Researcher: The target is small nuclear ribonucleoprotein G: MVSTPELKRYMDKKVVLQINGSRKVAGTMRGFDLFLNVVLDDAVELLQEEGKTSPLGSPTVIRGNSIVSIESLETVV

The starting design is a 74-residue minibinder: SYNRPLNARERRAMREILRIIREAEGRLSKEEMLMAIAQVLDEFTNDQLRSILRQVRREGGEEVEERDIGFPPQ

Predicted structure:
Amino acid sequence: MVSTPELKRYMDKKVVLQINGSRKVAGTMRGFDLFLNVVLDDAVELLQEEGKTSPLGSPTVIRGNSIVSIESLETVV
Amino acid sequence: SYNRPLNARERRAMREILRIIREAEGRLSKEEMLMAIAQVLDEFTNDQLRSILRQVRREGGEEVEERDIGFPPQ
């Protein structure tokens, strides 16, 4: 579970979002709002078959109501 | 291809999105525009979102694709 203050530390970092329905999206976080909608750059959906991806728009907005969790692929300070 | 009619709430959202797109030209980044559109769409299901955006594109909002908002197609 993520809150708005914690999203600031992910800005400009490569992240993986866990979405409802056991889906995952990877991309670079470029923005967010108070509803936890998140803007990603260079985003792809990570498909269930290992190593398979499906590209999204760049930028794309992931609706906050669909996000379960956020993980960084980079070291955050 | 066949289009279902949007209901009144969906059509109102479509008009607001088209207004946002027109106002964004030369004034907002794509990121800012997409965030504003996402806020308009907050109350709608994914199926309604897809229907609204399809109609937005038909009515001159070609800058926005379904994959730019929401999450990947199922």
């Amino acid at each position: 579970m993520v809150s708005t203050p914690e999203l600031k530390r992910y800005m400009d970092k490569k992240v993986v979002l866990q979405i409802n329905g056991s889906r995952k999206v990877a991309g670079t976080m470029r923005g967010f709002d108070l509803f936890l909608n998140v803007v990603l750059d260079d985003a792809v959906e990570l498909l269930q078959e290992e190593g398979k991806t499906s590209p999204l728009g760049s930028p794309t907005v992931i609706r906050g109501n669909s996000i379960v969790s956020i993980e960084s692929l980079e070291t955050v300070v | 291809s066949y289009n279902r009619p949007l209901n009144a709430r969906e059509r109102r959202a479509m008009r607001e999105i088209l207004r946002i797109i027109r106002e964004a030209e030369g004034r907002l980044s794509k990121e800012e525009m997409l965030m504003a559109i996402a806020q308009v769409l907050d109350e709608f299901t994914n199926d309604q979102l897809r229907s609204i955006l399809r109609q937005v594109r038909r009515e001159g909002g070609e800058e926005v694709e379904e994959r730019d908002i929401g999450f990947p197609p199922q």

Where do they meet?

Modeller: Mostly on the target's strands and adjoining loops. The binder's second helix lies across target Phe32, Asp33, Phe35, Asn37, Val39, Pro59 and Val61. Its third helix meets target Arg63, and its tail runs along the target strand carrying Thr60 and Val61. All structures and binding effects here are computed, not measured.

Researcher: Binder Glu31, in the second helix, rests against target Val39 and Pro59. If I introduce E31A, does predicted binding go down?

Modeller: No, it goes up, and this becomes the current lead. Alanine keeps both contacts, probably without the cost of holding a charge against nonpolar side chains.

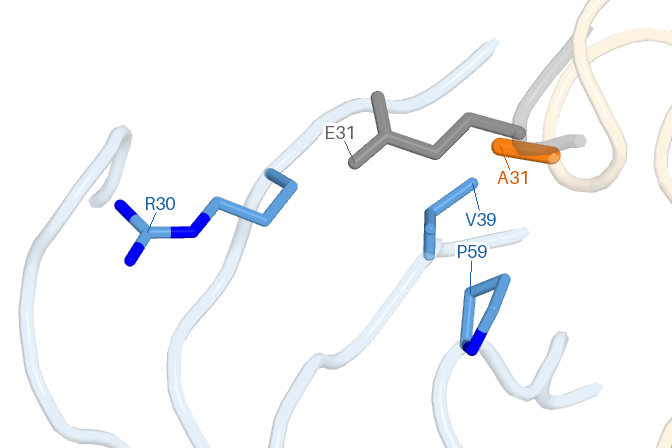
E31A beside target Arg30, Val39 and Pro59, with the old side chain gray, the new one orange and target residues blue. The close-ups each come from a single predicted structure, whose polar contacts are dashed; the discussion ignores those that don't recur across predictions.

Researcher: With Ala31 now against target Val39 and Pro59, does A31L disrupt association?

Modeller: Yes, predicted association is severely disrupted. Leucine keeps target Val39 but trades Pro59 for Arg30. Since alanine beats both glutamate and leucine, small size seems to matter here.

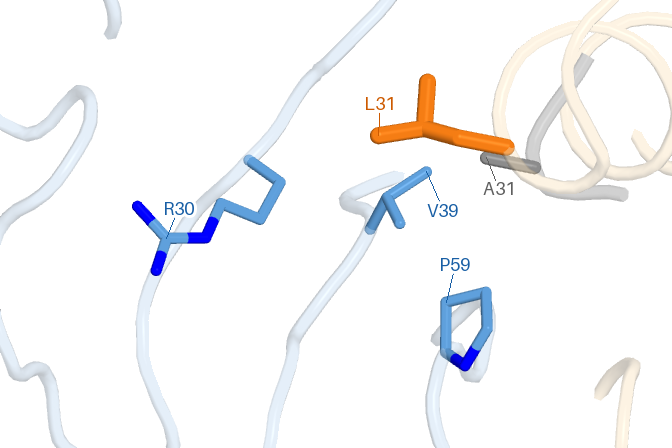
A31L beside target Arg30, Val39 and Pro59.

Researcher: Phe71, in the binder's tail, touches target Ile19, Arg23 and Ser66. Would F71Q be an affinity-maturing change?

Modeller: No, it sharply erodes predicted affinity. The variant cannot be placed reliably, so its contacts are unknown. Glutamine may be a poor substitute for the ring's broad nonpolar surface.

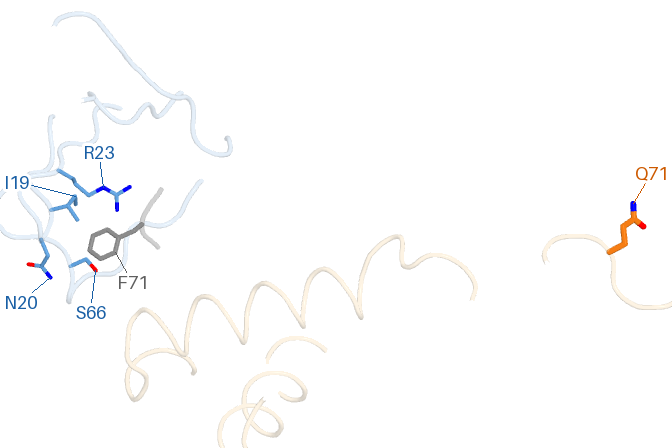
F71Q laid onto the earlier pose, with target Ile19, Asn20, Arg23 and Ser66.

Researcher: Also in the tail, Arg67 lies against target Gly57 and makes backbone hydrogen bonds to it and Thr60. Does binding go down with R67L?

Modeller: Yes, predicted binding drops steeply. Leucine touches target Val61 and the binder shifts, losing the bond from its Asp68 to target Thr60 and the contact of its Phe71 with target Ile19. The new nonpolar side chain may pull the tail out of position.

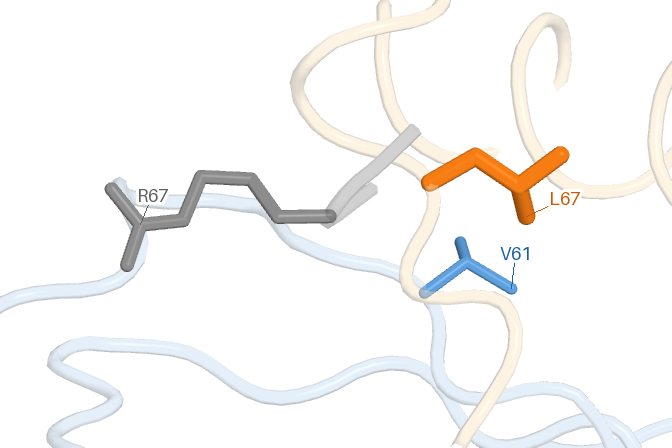
R67L near target Val61, with the old binder laid onto the new pose.

Researcher: Binder Pro72 touches target Leu56, and its backbone hydrogen-bonds to target Arg23. Does P72I disrupt association?

Modeller: Yes, modelled association weakens. Isoleucine finds no lasting contact with the target. Proline's rigid ring probably helps hold the end of the tail in place.

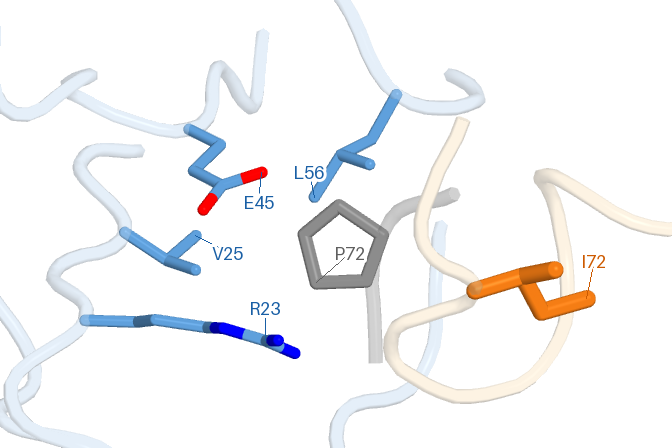
P72I with target Arg23, Val25, Glu45 and Leu56.

Researcher: The tail's Asp68 makes backbone hydrogen bonds to target Thr60 and Val61. Would D68S mature affinity?

Modeller: No, predicted affinity falls greatly, and no dependable pose emerges. Serine could make the same backbone bonds, so those contacts don't explain the loss.

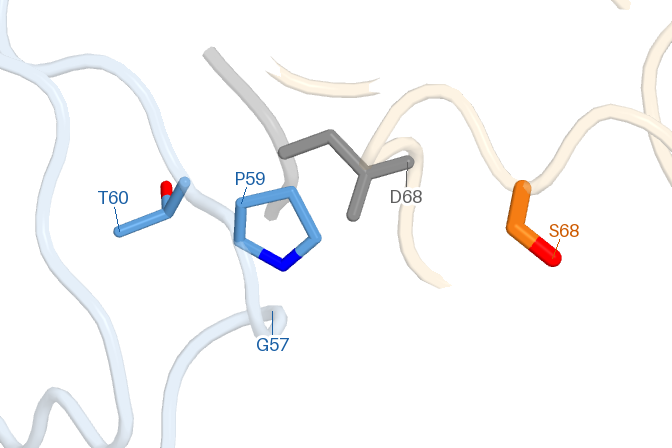
D68S laid onto the earlier pose, with target Gly57, Pro59 and Thr60.

Researcher: Asn46, in the binder's third helix, hydrogen-bonds to target Arg63. If I introduce N46D, does binding go down?

Modeller: No, predicted binding goes up, making E31A+N46D the current lead. Aspartate forms a salt bridge with target Arg63, and adding a complementary charge at nearly the same size is the likely benefit. Elsewhere, binder Ala38 gains contact with target Asn37 and Val61, and binder Ile69 with Val61. Binder Asp42 loses its backbone bond to target Arg63, and binder Phe71 leaves target Ile19.

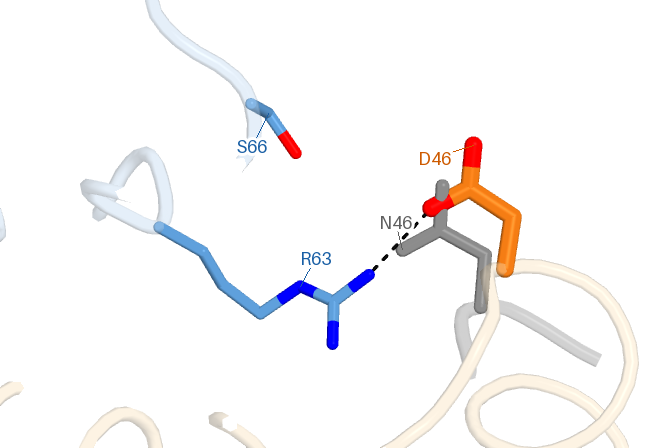
N46D with target Arg63 and Ser66.

Researcher: Asp42, in the binder's second helix, now bonds through its backbone to target Asn65. Does D42L disrupt association?

Modeller: Yes, predicted association suffers badly. The binder sits differently, with leucine against target Phe32, Asp33, Asn37, Val39 and Val61 and its backbone bonded to Asn37 and Arg63. Leucine may favor a competing arrangement that buries it well but fits worse overall.

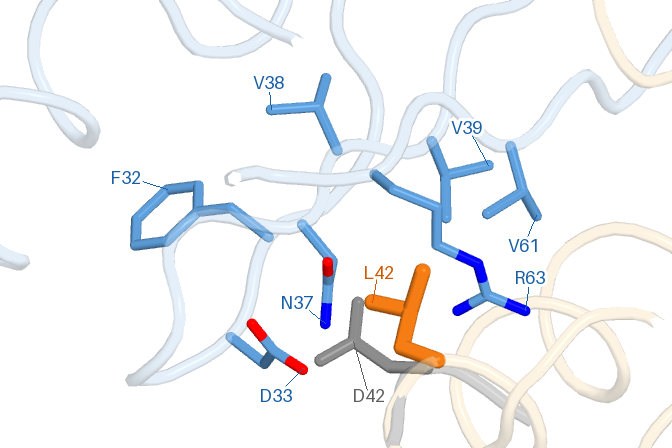
D42L with target Phe32, Asp33, Asn37, Val39, Val61 and Arg63, the old binder laid onto the new pose.

Researcher: Ile69 in the tail leans on target Val61. Would I69F count as affinity-maturing?

Modeller: Yes, predicted affinity rises greatly, and E31A+N46D+I69F becomes the current lead. Phenylalanine still touches target Val61, perhaps filling the space beside it more fully. Binder Met35 now reaches that valine too, and binder Asp42 meets target Phe35. The gain comes although binder Ala38 leaves target Val61 and binder Arg67 loses its backbone bonds to target Gly57 and Thr60.

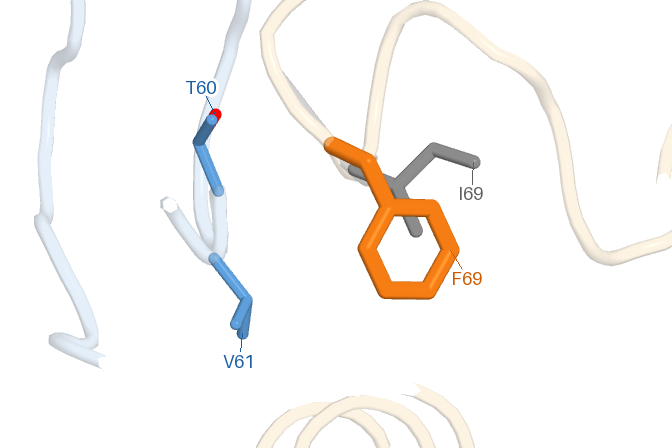
I69F with target Thr60 and Val61.

Researcher: Binder Asp68 pairs backbone to backbone with target Val61. If I introduce D68G, does binding go down?

Modeller: Yes, predicted binding drops sharply, leaving the pose uncertain. Glycine may make the tail too flexible to pair with the target strand.

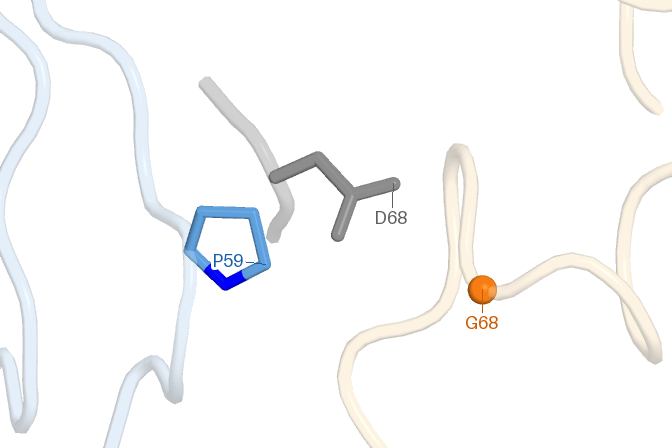
D68G laid onto the earlier pose, near target Pro59.

Researcher: The backbone of the tail's Gly70 hydrogen-bonds to target Arg23. Does G70I disrupt association?

Modeller: Yes, modelled association is much weaker. Yet isoleucine touches target Leu56, Thr60 and Ile62 and pairs with the backbone of Val61. Other contacts are both gained and lost, with binder Met35, Asp42 and Arg67 giving up their links to target Val61, Asn65 and Leu56, respectively. The contacts offer no clear explanation, though glycine may allow a backbone shape that isoleucine resists.

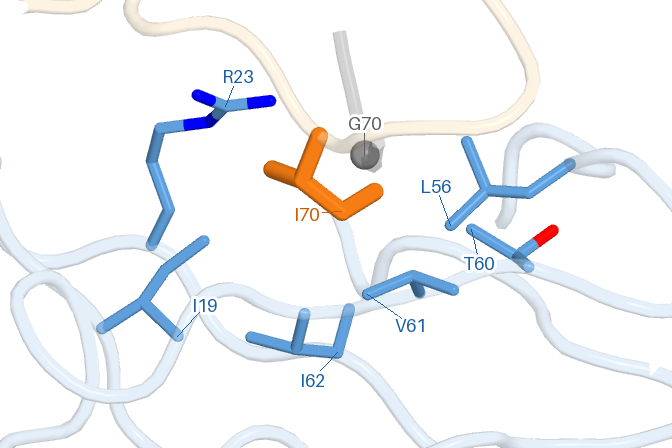
G70I with target Ile19, Arg23, Leu56, Thr60, Val61 and Ile62.

Researcher: Leu34, in the binder's second helix, sits against target Pro59 and Val61. Would L34R mature affinity?

Modeller: No, it heavily erodes predicted affinity. Arginine hydrogen-bonds to the backbone of target Pro59 but gives up leucine's packing. Binder Met35 also leaves target Val61, and binder Ala38 leaves target Asn37. Binder Arg67 recovers its backbone bonds, which apparently cannot offset a charge in this nonpolar patch.

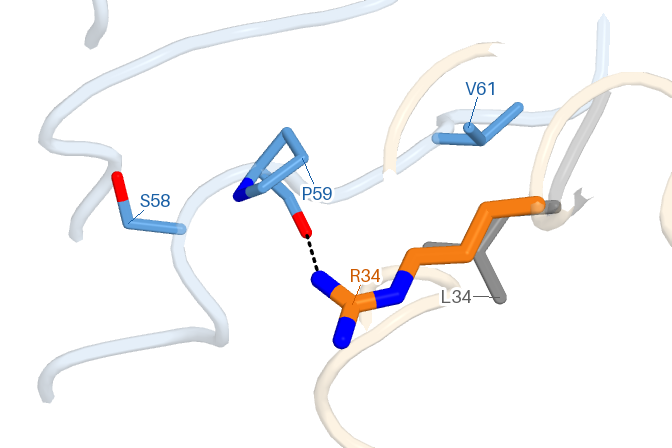
L34R with target Ser58, Pro59 and Val61.

Researcher: On the same helix, Gln39 hydrogen-bonds to target Asp33 and touches target Phe35. Does binding go down with Q39R?

Modeller: No, predicted binding holds about steady, so the current lead keeps glutamine. Arginine forms a salt bridge with target Asp33 and still touches Phe35, while binder Asp42 loses contact with that ring. The charge pair may add little over the hydrogen bond once the cost of shedding water is paid.

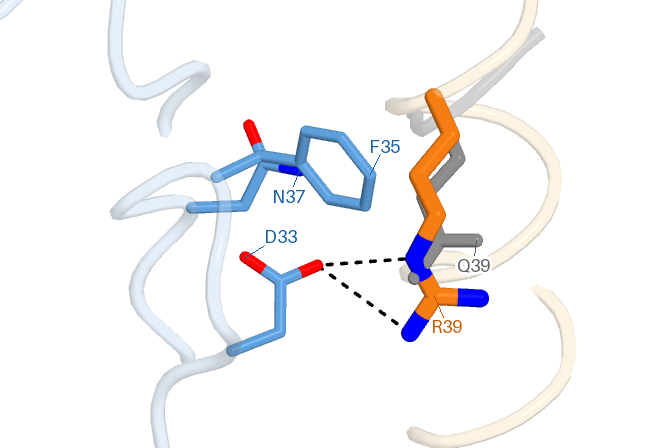
Q39R with target Asp33, Phe35 and Asn37.

Researcher: Returning to binder Asp68 and its backbone bond with target Val61, does D68L disrupt association?

Modeller: Yes, predicted association is strongly disrupted, with no trustworthy pose. Serine, glycine and leucine all fare poorly, which suggests that aspartate itself matters, perhaps through its charge or by shaping the tail.

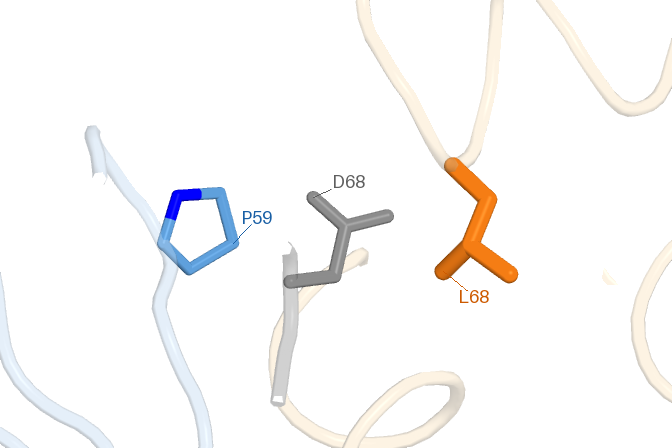
D68L laid onto the earlier pose, near target Pro59.

Researcher: Binder Asp42 touches target Phe35 and keeps its backbone bond to target Asn65. Would D42T be affinity-maturing?

Modeller: No, predicted affinity stays roughly flat, and the change is not kept. Threonine preserves the backbone bond but not the contact with target Phe35, and binder Met35 leaves target Val61. Taken with the leucine round, this suggests that a small polar residue suffices, charged or not.

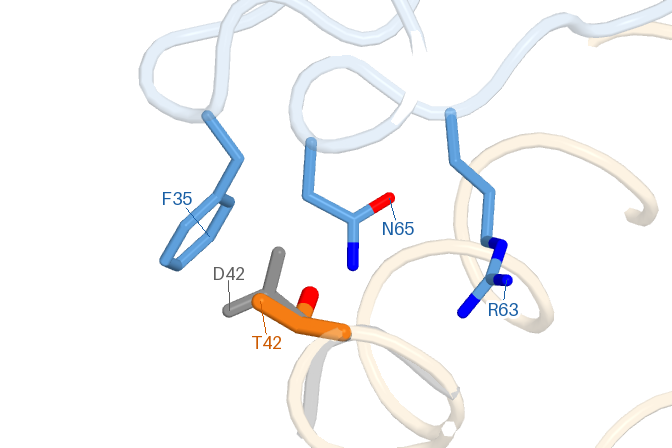
D42T with target Phe35, Arg63 and Asn65.

Researcher: Next to it, binder Leu41 makes a backbone hydrogen bond to target Arg63. If I introduce L41W, does binding go down?

Modeller: Yes, predicted binding falls a long way. The backbone bond survives, and binder Met35 loses target Val61, but D42T loses that contact without evident cost. The contacts therefore don't explain the drop. Tryptophan's bulk may disturb the binder's own packing.

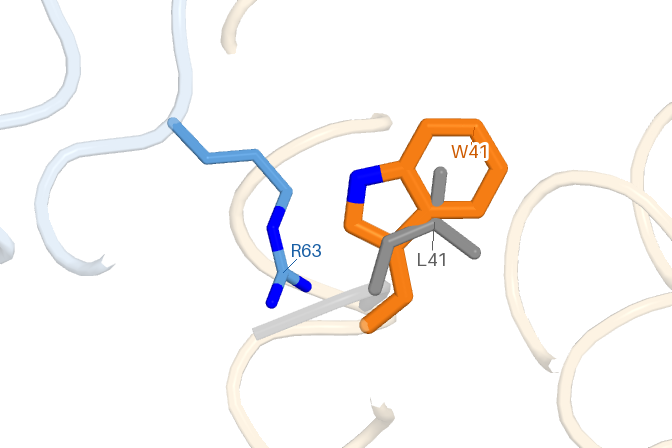
L41W with target Arg63.

Researcher: Which design comes out best overall?

Modeller: E31A+N46D+I69F, which has a confidently modelled interface and is predicted to bind far better than the start: SYNRPLNARERRAMREILRIIREAEGRLSKAEMLMAIAQVLDEFTDDQLRSILRQVRREGGEEVEERDFGFPPQ

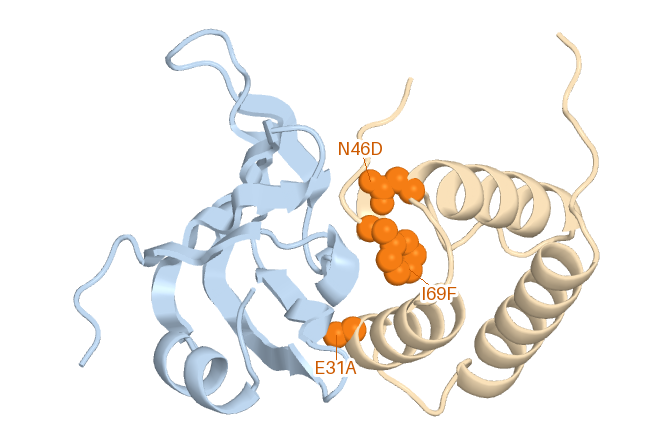
The final complex, with the target pale blue, the binder pale orange and the side chains changed by E31A+N46D+I69F as orange spheres.

Researcher: So what does this target want from a binder?

Modeller: The predictions favor well-fitted nonpolar cover over target Val39, Pro59 and Val61. On the binder, that means a small alanine at 31, leucine at 34 and an aromatic ring at 69, alongside Met35, which is never varied. They also favor aspartate at binder position 46 to pair with target Arg63, which the backbones of binder Leu41 and Phe44 hold as well. Binder position 39 accepts glutamine or arginine opposite target Asp33, and position 42 accepts aspartate or threonine.

In the binder's tail, the predictions favor keeping Arg67, Asp68, Gly70, Phe71 and Pro72, even though Asp68 and Gly70 meet the target through their backbones and Phe71 has no steady contact in the final model. They disfavor charge at 34, extra bulk at 31, 41 or 70, and leucine at 42 or 67, where new contacts come with a displaced binder.